# Substitutions in a nanobody against a bacterial DUF4252 domain-containing protein

The target protein: MTKLIHIVFFFLFATLFGYAQNESLDKLIEKFGSKEGFTTVSLKDPAVMLSEMSDVKDQGALKNALAGVDNLKILSFARGKSKNPGEGLLFIKDVRKFEPGAGFSTIMNMNDKESNIKVMVKKQGEKISDFVMTVAGPQEAVIIWMDGTINLKQISTIGKLLNIKGADKIKDLE

The starting nanobody, numbered sequentially along its chain: QVQLQESGGGLVQAGGSLRLSCAASGNTSSIFVSGWYRQAPGKEREFVAAIFWNGVTNYADSVKGRFTISRDNAKNTVYLQMNSLKPEDTAVYYCASNGRRYWGQGTQVTVSS

Backbone model:
């Protein structure tokens, strides 16, 4: 009886804390996000937050493409912006090994001599609840995490309209 | 909530240079793109330059090659380096974030002949 009660509380605890869907990215943001050469973006309801971007020609298309996205998080490093690149080089290594957590499947992994692009998704039934993209080059890296109800067909449109480098590569997965 | 404060405006002779600064405070992690707009008397506010979170930049045709936007994330500050200034560049310059969502109060730039 006591062991069963502890197991039930443990599962309930894990379920409740599962609402923090990007804890692995949040740890990297805590570690690196305020350091020189890093950029952090955290948008709740990005369709609303970015609805007034005057430098985007088709704001209706942007709103439609982002409609299912509840949260957008980005952690980025670029060496050319930092006088002391040591933390950035550690981040690049961490991005190459980044694992977003249980339930993710890798749907794209493009390697060449100097760069890696990886796309990982988490499904709930037929719907995609999470989209994670990592880009790691020799002098830069980025992690992009979107959660909500993710439409992969809109990811290249989102990337184009929001100027996210490499997002156009997702088109090849359709 | 993001607050933006411009500085660095003033009077300069044609052919001269100025550097504008825009300091951001508050929830700066919500900034996806930072930019500069300007408004001359009797005209509509127009786009000047933008810099995205990933460092990509865009410029209005009228300022390409003369103006450079840059960012220092450690200071949460965006800069506009304005070179080869012309009388036509005279305007109030506004810092903005996420397009037209957040605005500074503006700084006057006056270019004399």
């Amino acid at each position: 009886m006591t062991k069963l009660i502890h197991i039930v509380f443990f599962f309930l605890f894990a379920t409740l804390f599962g609402y923090a869907q990007n804890e692995s990215l949040d740890k990297l943001i805590e570690k690196f996000g305020s350091k020189e050469g890093f950029t952090t973006v955290s948008l709740k309801d990005p369709a609303v937050m970015l609805s007034e971007m005057s430098d985007v020609k088709d704001q209706g298309a942007l709103k439609n493409a982002l409609a299912g996205v509840d949260n957008l998080k980005i952690l980025s490093f670029a060496r050319g912006k930092s006088k002391n690149p040591g933390e950035g080089l550690l981040f690049i290594k961490d991005v190459r090994k980044f694992e977003p957590g249980a339930g993710f499947s890798t749907i794209m992994n493009m390697n060449d001599k100097e760069s890696n692009i990886k796309v990982m998704v988490k499904k709930q039934g037929e719907k995609i609840s999470d989209f994670v993209m990592t880009v790691a080059g020799p002098q830069e890296a980025v992690i992009i995490w979107m959660d909500g109800t993710i439409n992969l067909k809109q990811i290249s449109t989102i990337g184009k309209l929001l100027n996210i480098k490499g997002a156009d590569k997702i088109k090849d997965l359709e | 909530q993001v607050q933006l404060q411009e500085s660095g405006g003033g009077l300069v002779q044609a052919g001269g240079s100025l550097r504008l600064s825009c300091a951001a405070s508050g929830n700066t992690s919500s900034i996806f793109v930072s930019g500069w707009y300007r408004q001359a008397p009797g005209k509509e506010r127009e786009f000047v330059a933008a810099i995205f979170w990933n460092g990509v930049t865009n410029y209005a045709d009228s300022v390409k090659g003369r103006f450079t936007i840059s960012r220092d994330n450690a200071k949460n500050t965006v800069y506009l380096q304005m070179n080869s200034l012309k009388p036509e560049d005279t305007a109030v310059y506004y810092c903005a974030s996420n397009g037209r969502r957040y605005w500074g109060q503006g700084t006057q730039v006056t270019v004399s002949s």

All structures and binding effects here were computed, and only experiments could confirm them.

## F52Y + R100K

The first variant, F52Y + R100K, ranked better than the starting nanobody. In CDR2, F52 had rested against target M53. Tyrosine kept that contact and added a hydrogen bond to target D55, plausibly because its hydroxyl suited a carboxylate lying beside a hydrophobic surface. In CDR3, K100 preserved the backbone hydrogen bond to target E52 but lost arginine's contact with target S54, against which framework Y37 now settled. Neither substitution was tested alone, and both entered the working design.

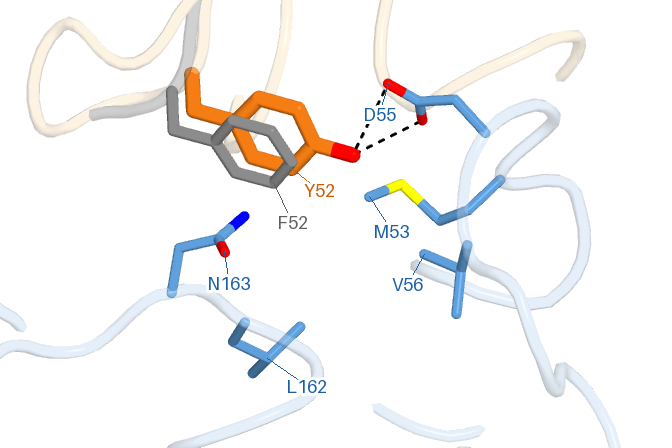
F52Y beside target M53, D55 and L162, with the old side chain gray, the new one orange and target residues blue. These views use one predicted model apiece and draw its polar contacts as dashes; some don't hold up in repeat predictions, and the text doesn't count them.

## N98G + G99R

With N98G + G99R in CDR3, predicted affinity fell sharply. N98 had lain against target L50, while G99 only grazed target E52, M53 and S54. The variant could not be placed reliably, so its contacts were unknown. Removing one side chain and adding a long one next door may have disturbed the loop. The working design stayed as it was.

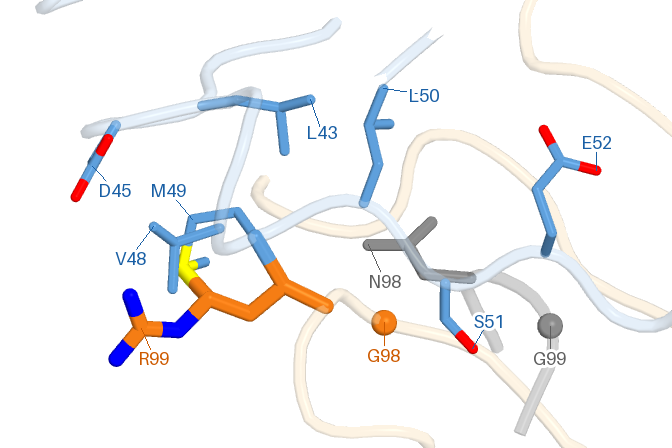
N98G + G99R near target M49, L50, S51 and E52.

## Y52S + W53Y

Y52S + W53Y was strongly disfavored by the calculation. These CDR2 substitutions removed the ring that met target M53 and D55 and shrank the tryptophan covering target V41, I74, S76 and V142. No dependable binding geometry emerged, perhaps because too little aromatic surface remained to cover this largely hydrophobic patch. Both were dropped.

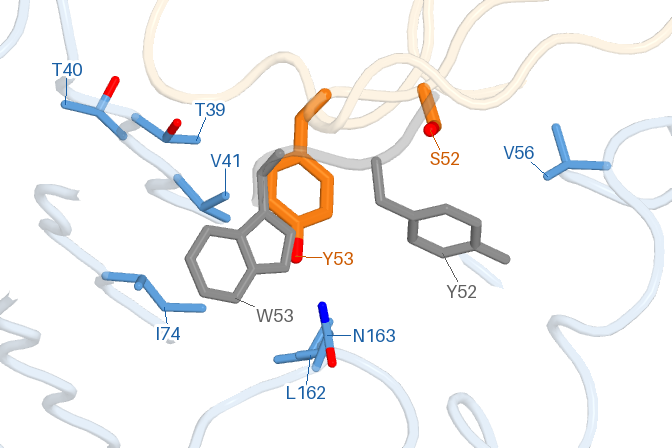
Y52S + W53Y near target V41, I74 and L162.

## Y52H + Y102W

Y52H + Y102W ranked worse than the working design. Histidine still hydrogen-bonded to target D55, but its smaller ring lost target M53. In CDR3, W102 touched target M49 just as tyrosine had. Binder R101 gained a hydrogen bond to the backbone of target V48, while binder N98 lost target L50. The polar bonds apparently did not make up for the lost packing, and the variant was set aside.

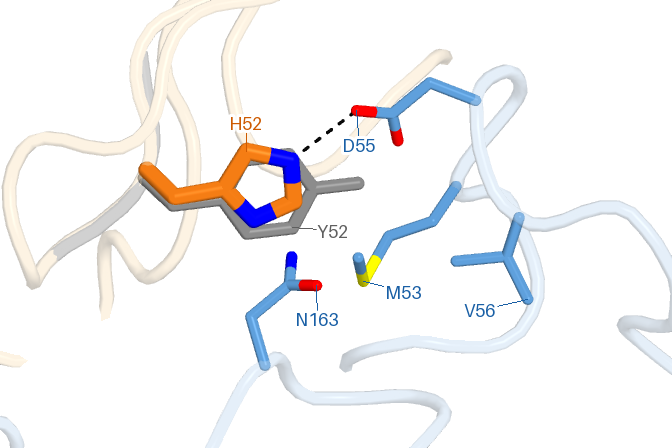
Y52H beside target M53 and D55.

## F32M + G99S

The pair F32M + G99S was computed to be highly unfavorable. In CDR1, methionine kept phenylalanine's contacts with target L43, L50 and L162 and added target V41, M53 and I74. S99 met target M53 and hydrogen-bonded to the backbone of target S54, while binder W53 bonded to the backbone of target L162.

These richer contacts did not explain the result. Ordering a flexible methionine or replacing a loop glycine may have carried a cost. Neither substitution was kept.

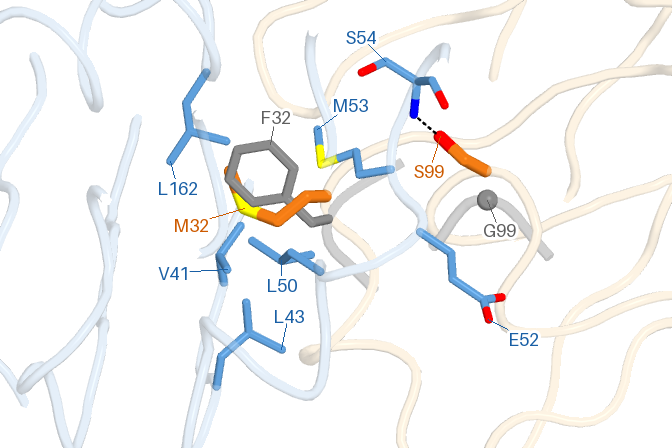
F32M + G99S among target L43, L50, M53, S54 and L162.

## S30R + N98R

Introducing two arginines, S30R + N98R, was expected to hurt badly. S30 in CDR1 had only brushed target S42, L43 and M49, and N98 had contacted target L50. The modelled complex was too uncertain to interpret, although long, charged side chains seemed a poor match for these mostly nonpolar neighbors. The working design was unchanged.

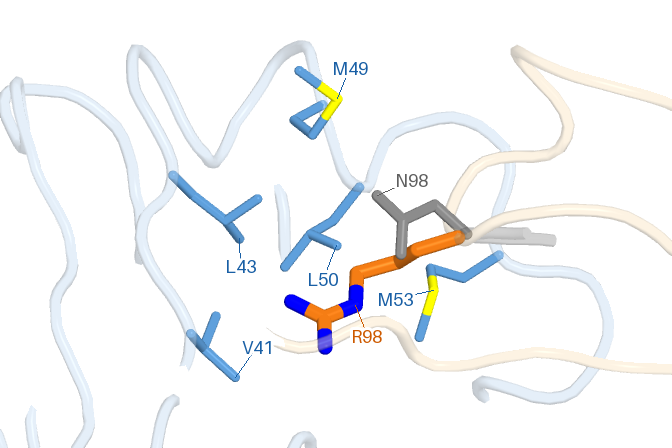
N98R overlaid on the working design's pose, near target M49, L50 and M53.

## F32R + Y52F

F32R + Y52F ranked far worse. The pair put a charge where F32 had met target L43, L50 and L162, and removed the hydroxyl that bonded to target D55. No trustworthy pose resulted. Because the starting nanobody had already accommodated F52, arginine among the leucines was the likelier problem. Both substitutions were discarded.

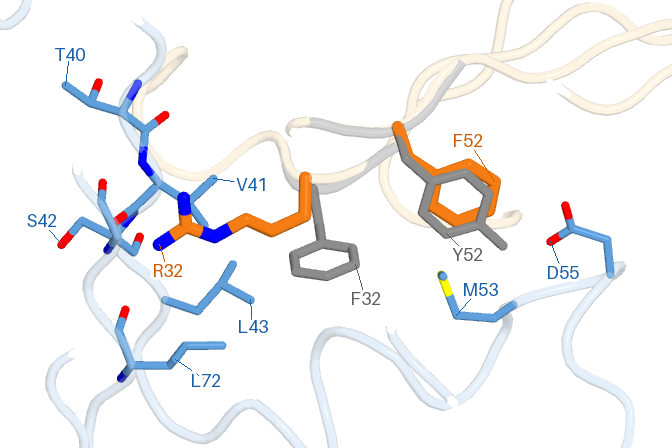
F32R + Y52F overlaid on the working design's pose, near target V41, L43, M53 and D55.

## S30D + Y52W

Predicted affinity fell with S30D + Y52W. D30 remained peripheral, skimming target S42 and L43. W52 touched target L162 but gave up tyrosine's contacts with target M53 and D55, including the hydrogen bond. Although binder F32 gained target V41, the larger ring seemed a poorer fit, so the working design retained S30 and Y52.

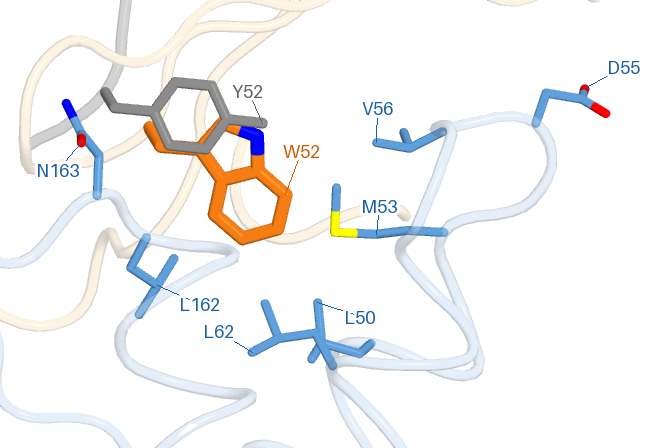
Y52W near target M53, D55 and L162.

## F32I + N98Q

The calculation heavily disfavored F32I + N98Q. Both original binder residues had touched target L50, with F32 also reaching target L43 and L162. The substitutions preserved chemical character, yet the variant found no convincing placement. Isoleucine's branch near the backbone or glutamine's extra length may have spoiled the fit. Neither was carried forward.

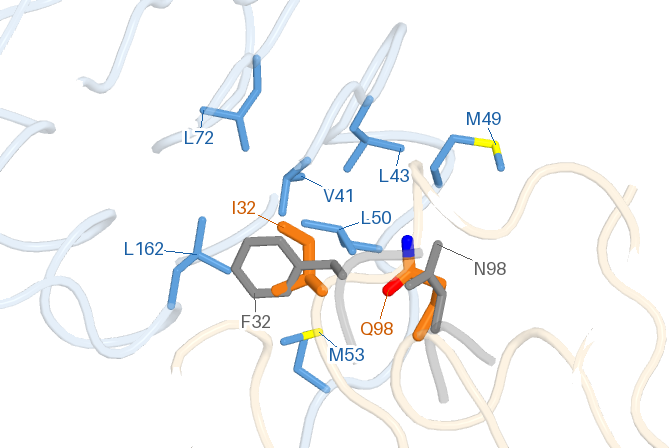
F32I + N98Q near target L43, L50 and L162.

## S29R + R101Y

S29R + R101Y was computed to be favorable. In CDR1, R29 kept serine's backbone hydrogen bond to target S42, while its longer side chain lay along target T40 and hydrogen-bonded to target S34. In CDR3, Y101 extended arginine's contact with target M49 to include target V48, a nonpolar surface suited to a ring. Binder F47 and N58 also gained contacts with target S54 and D55, respectively. Either substitution could have driven the improvement, and both joined the working design.

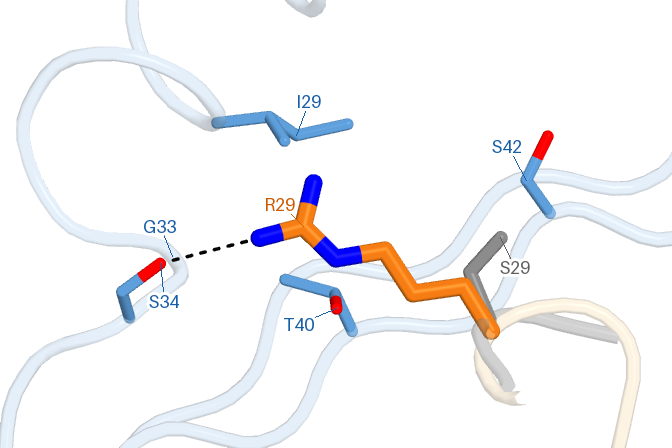
S29R near target S34, T40 and S42.

## V33I + G99N

V33I + G99N ranked far below the new working design. V33 in CDR1 had rested on target M53, and G99 had passed lightly over target S51, E52 and M53. The prediction did not settle on a reliable complex. Enlarging both residues may have crowded that target loop, and the smaller originals were retained.

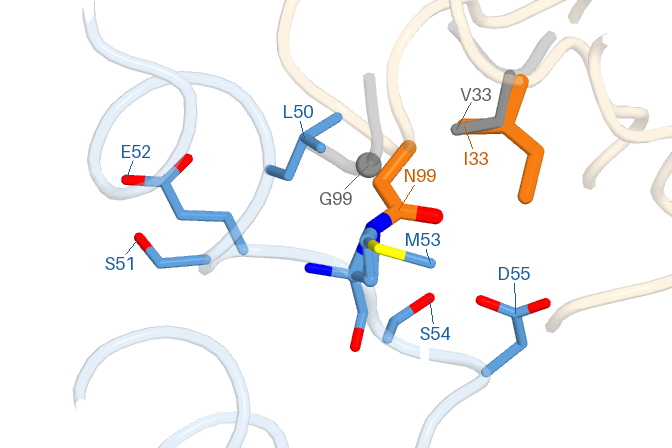
V33I + G99N beside target S51, E52, M53 and S54.

## R29S + Y101K

A steep drop in predicted affinity followed R29S + Y101K. Serine maintained the backbone bond to target S42 but no longer reached target S34 or T40. Lysine kept target M49 and lost target V48. The contacts of binder F47 and N58 with target S54 and D55 also disappeared. This reversal supported the value of R29 and Y101 together, and both stayed.

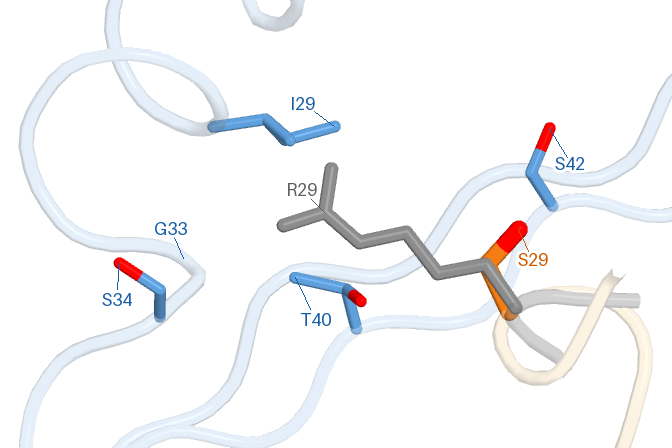
R29S near target S34, T40 and S42.

## S30Q + F32L

S30Q + F32L was expected to help. Like serine, Q30 made only glancing contact with target S42, L43 and M49. By this stage F32 touched target V41, L50, L72, I74 and L162. Leucine retained V41, L50 and L162 from that set, while binder W53 gained target I164. The smaller side chain may have let CDR1 and CDR2 seat more comfortably, though the contacts gave no clear explanation. Both substitutions went into the working design.

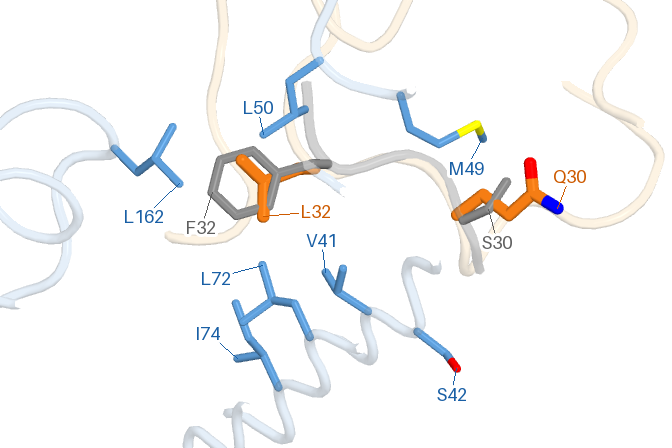
S30Q + F32L near target V41, S42, L50 and L162.

## Y52V + N98G

Y52V + N98G was computed to be very unfavorable. Y52 had been contacting target M53, D55 and L162, while N98 touched target L50 and shared a backbone hydrogen bond with target S51. The variant's pose was unresolved, but valine could not supply tyrosine's reach or hydroxyl, and glycine may have loosened CDR3. Both were rejected.

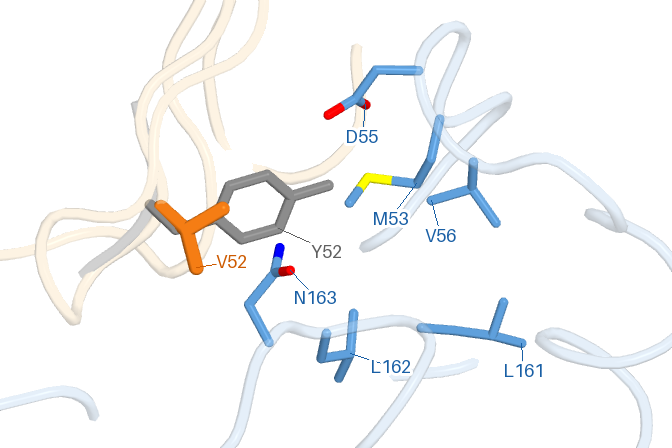
Y52V overlaid on the working design's pose, near target M53, D55 and L162.

## A50S + N58V

With A50S + N58V in CDR2, predicted affinity was essentially unchanged. S50 formed a hydrogen bond to target D55, which alanine had scarcely reached. V58 still touched that aspartate but lost asparagine's hydrogen bond to it, and binder Y37 lost its bond to target S54. Gains and losses apparently balanced, and the working design was retained.

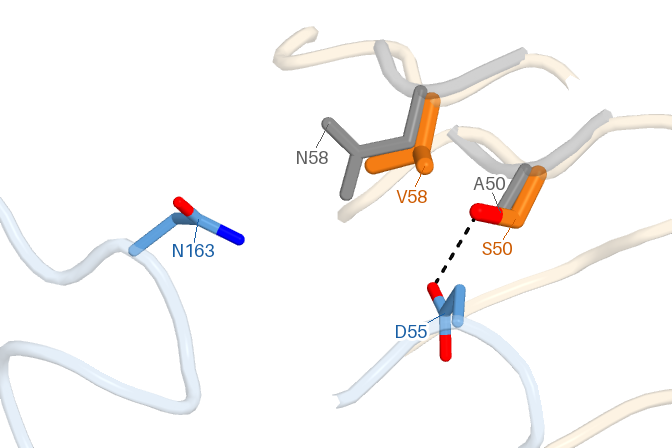
A50S + N58V near target D55 and N163.

## What the predictions favored

The best design carried S29R + S30Q + F32L + F52Y + R100K + R101Y. It ranked far better than the start, with a confidently predicted interface.

Its sequence: QVQLQESGGGLVQAGGSLRLSCAASGNTRQILVSGWYRQAPGKEREFVAAIYWNGVTNYADSVKGRFTISRDNAKNTVYLQMNSLKPEDTAVYYCASNGKYYWGQGTQVTVSS

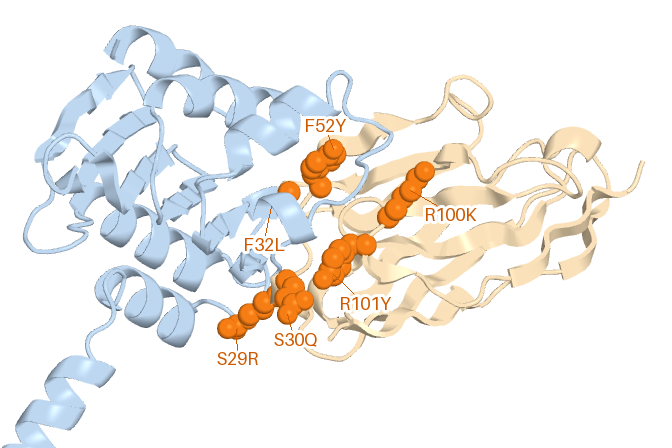
The whole final complex, with the target pale blue, the binder pale orange and side chains that differ from the start as orange spheres.

The predictions favored a well-fitted hydrophobic center. Binder L32 met target V41, L50 and L162, and binder V33 rested on target M53. The large ring of binder W53 covered target V41, I74, V142 and I164, while binder Y101 and Y102 lay against target M49. At binder position 52, tyrosine offered both a ring for target M53 and a hydroxyl for target D55.

Around that center, the favored design used polar groups with specific partners. Binder R29 reached target S34, binder K100 formed a salt bridge with target E52, and binder Y37, N54, N58 and N73 hydrogen-bonded to target S54, N163, D55 and T39, respectively. Binder residues 29, 98 and 100 also made backbone hydrogen bonds to the target.

The calculations argued against placing charge among the target's leucines, shrinking the CDR2 aromatics or replacing binder N98 or G99. Every variant that altered either of those CDR3 residues ranked far worse. Because substitutions always came in pairs, these single-position preferences remained inferences. Overall, the predictions favored side chains matched in shape and chemistry to their neighbors, and extra contacts alone did not ensure a better rank.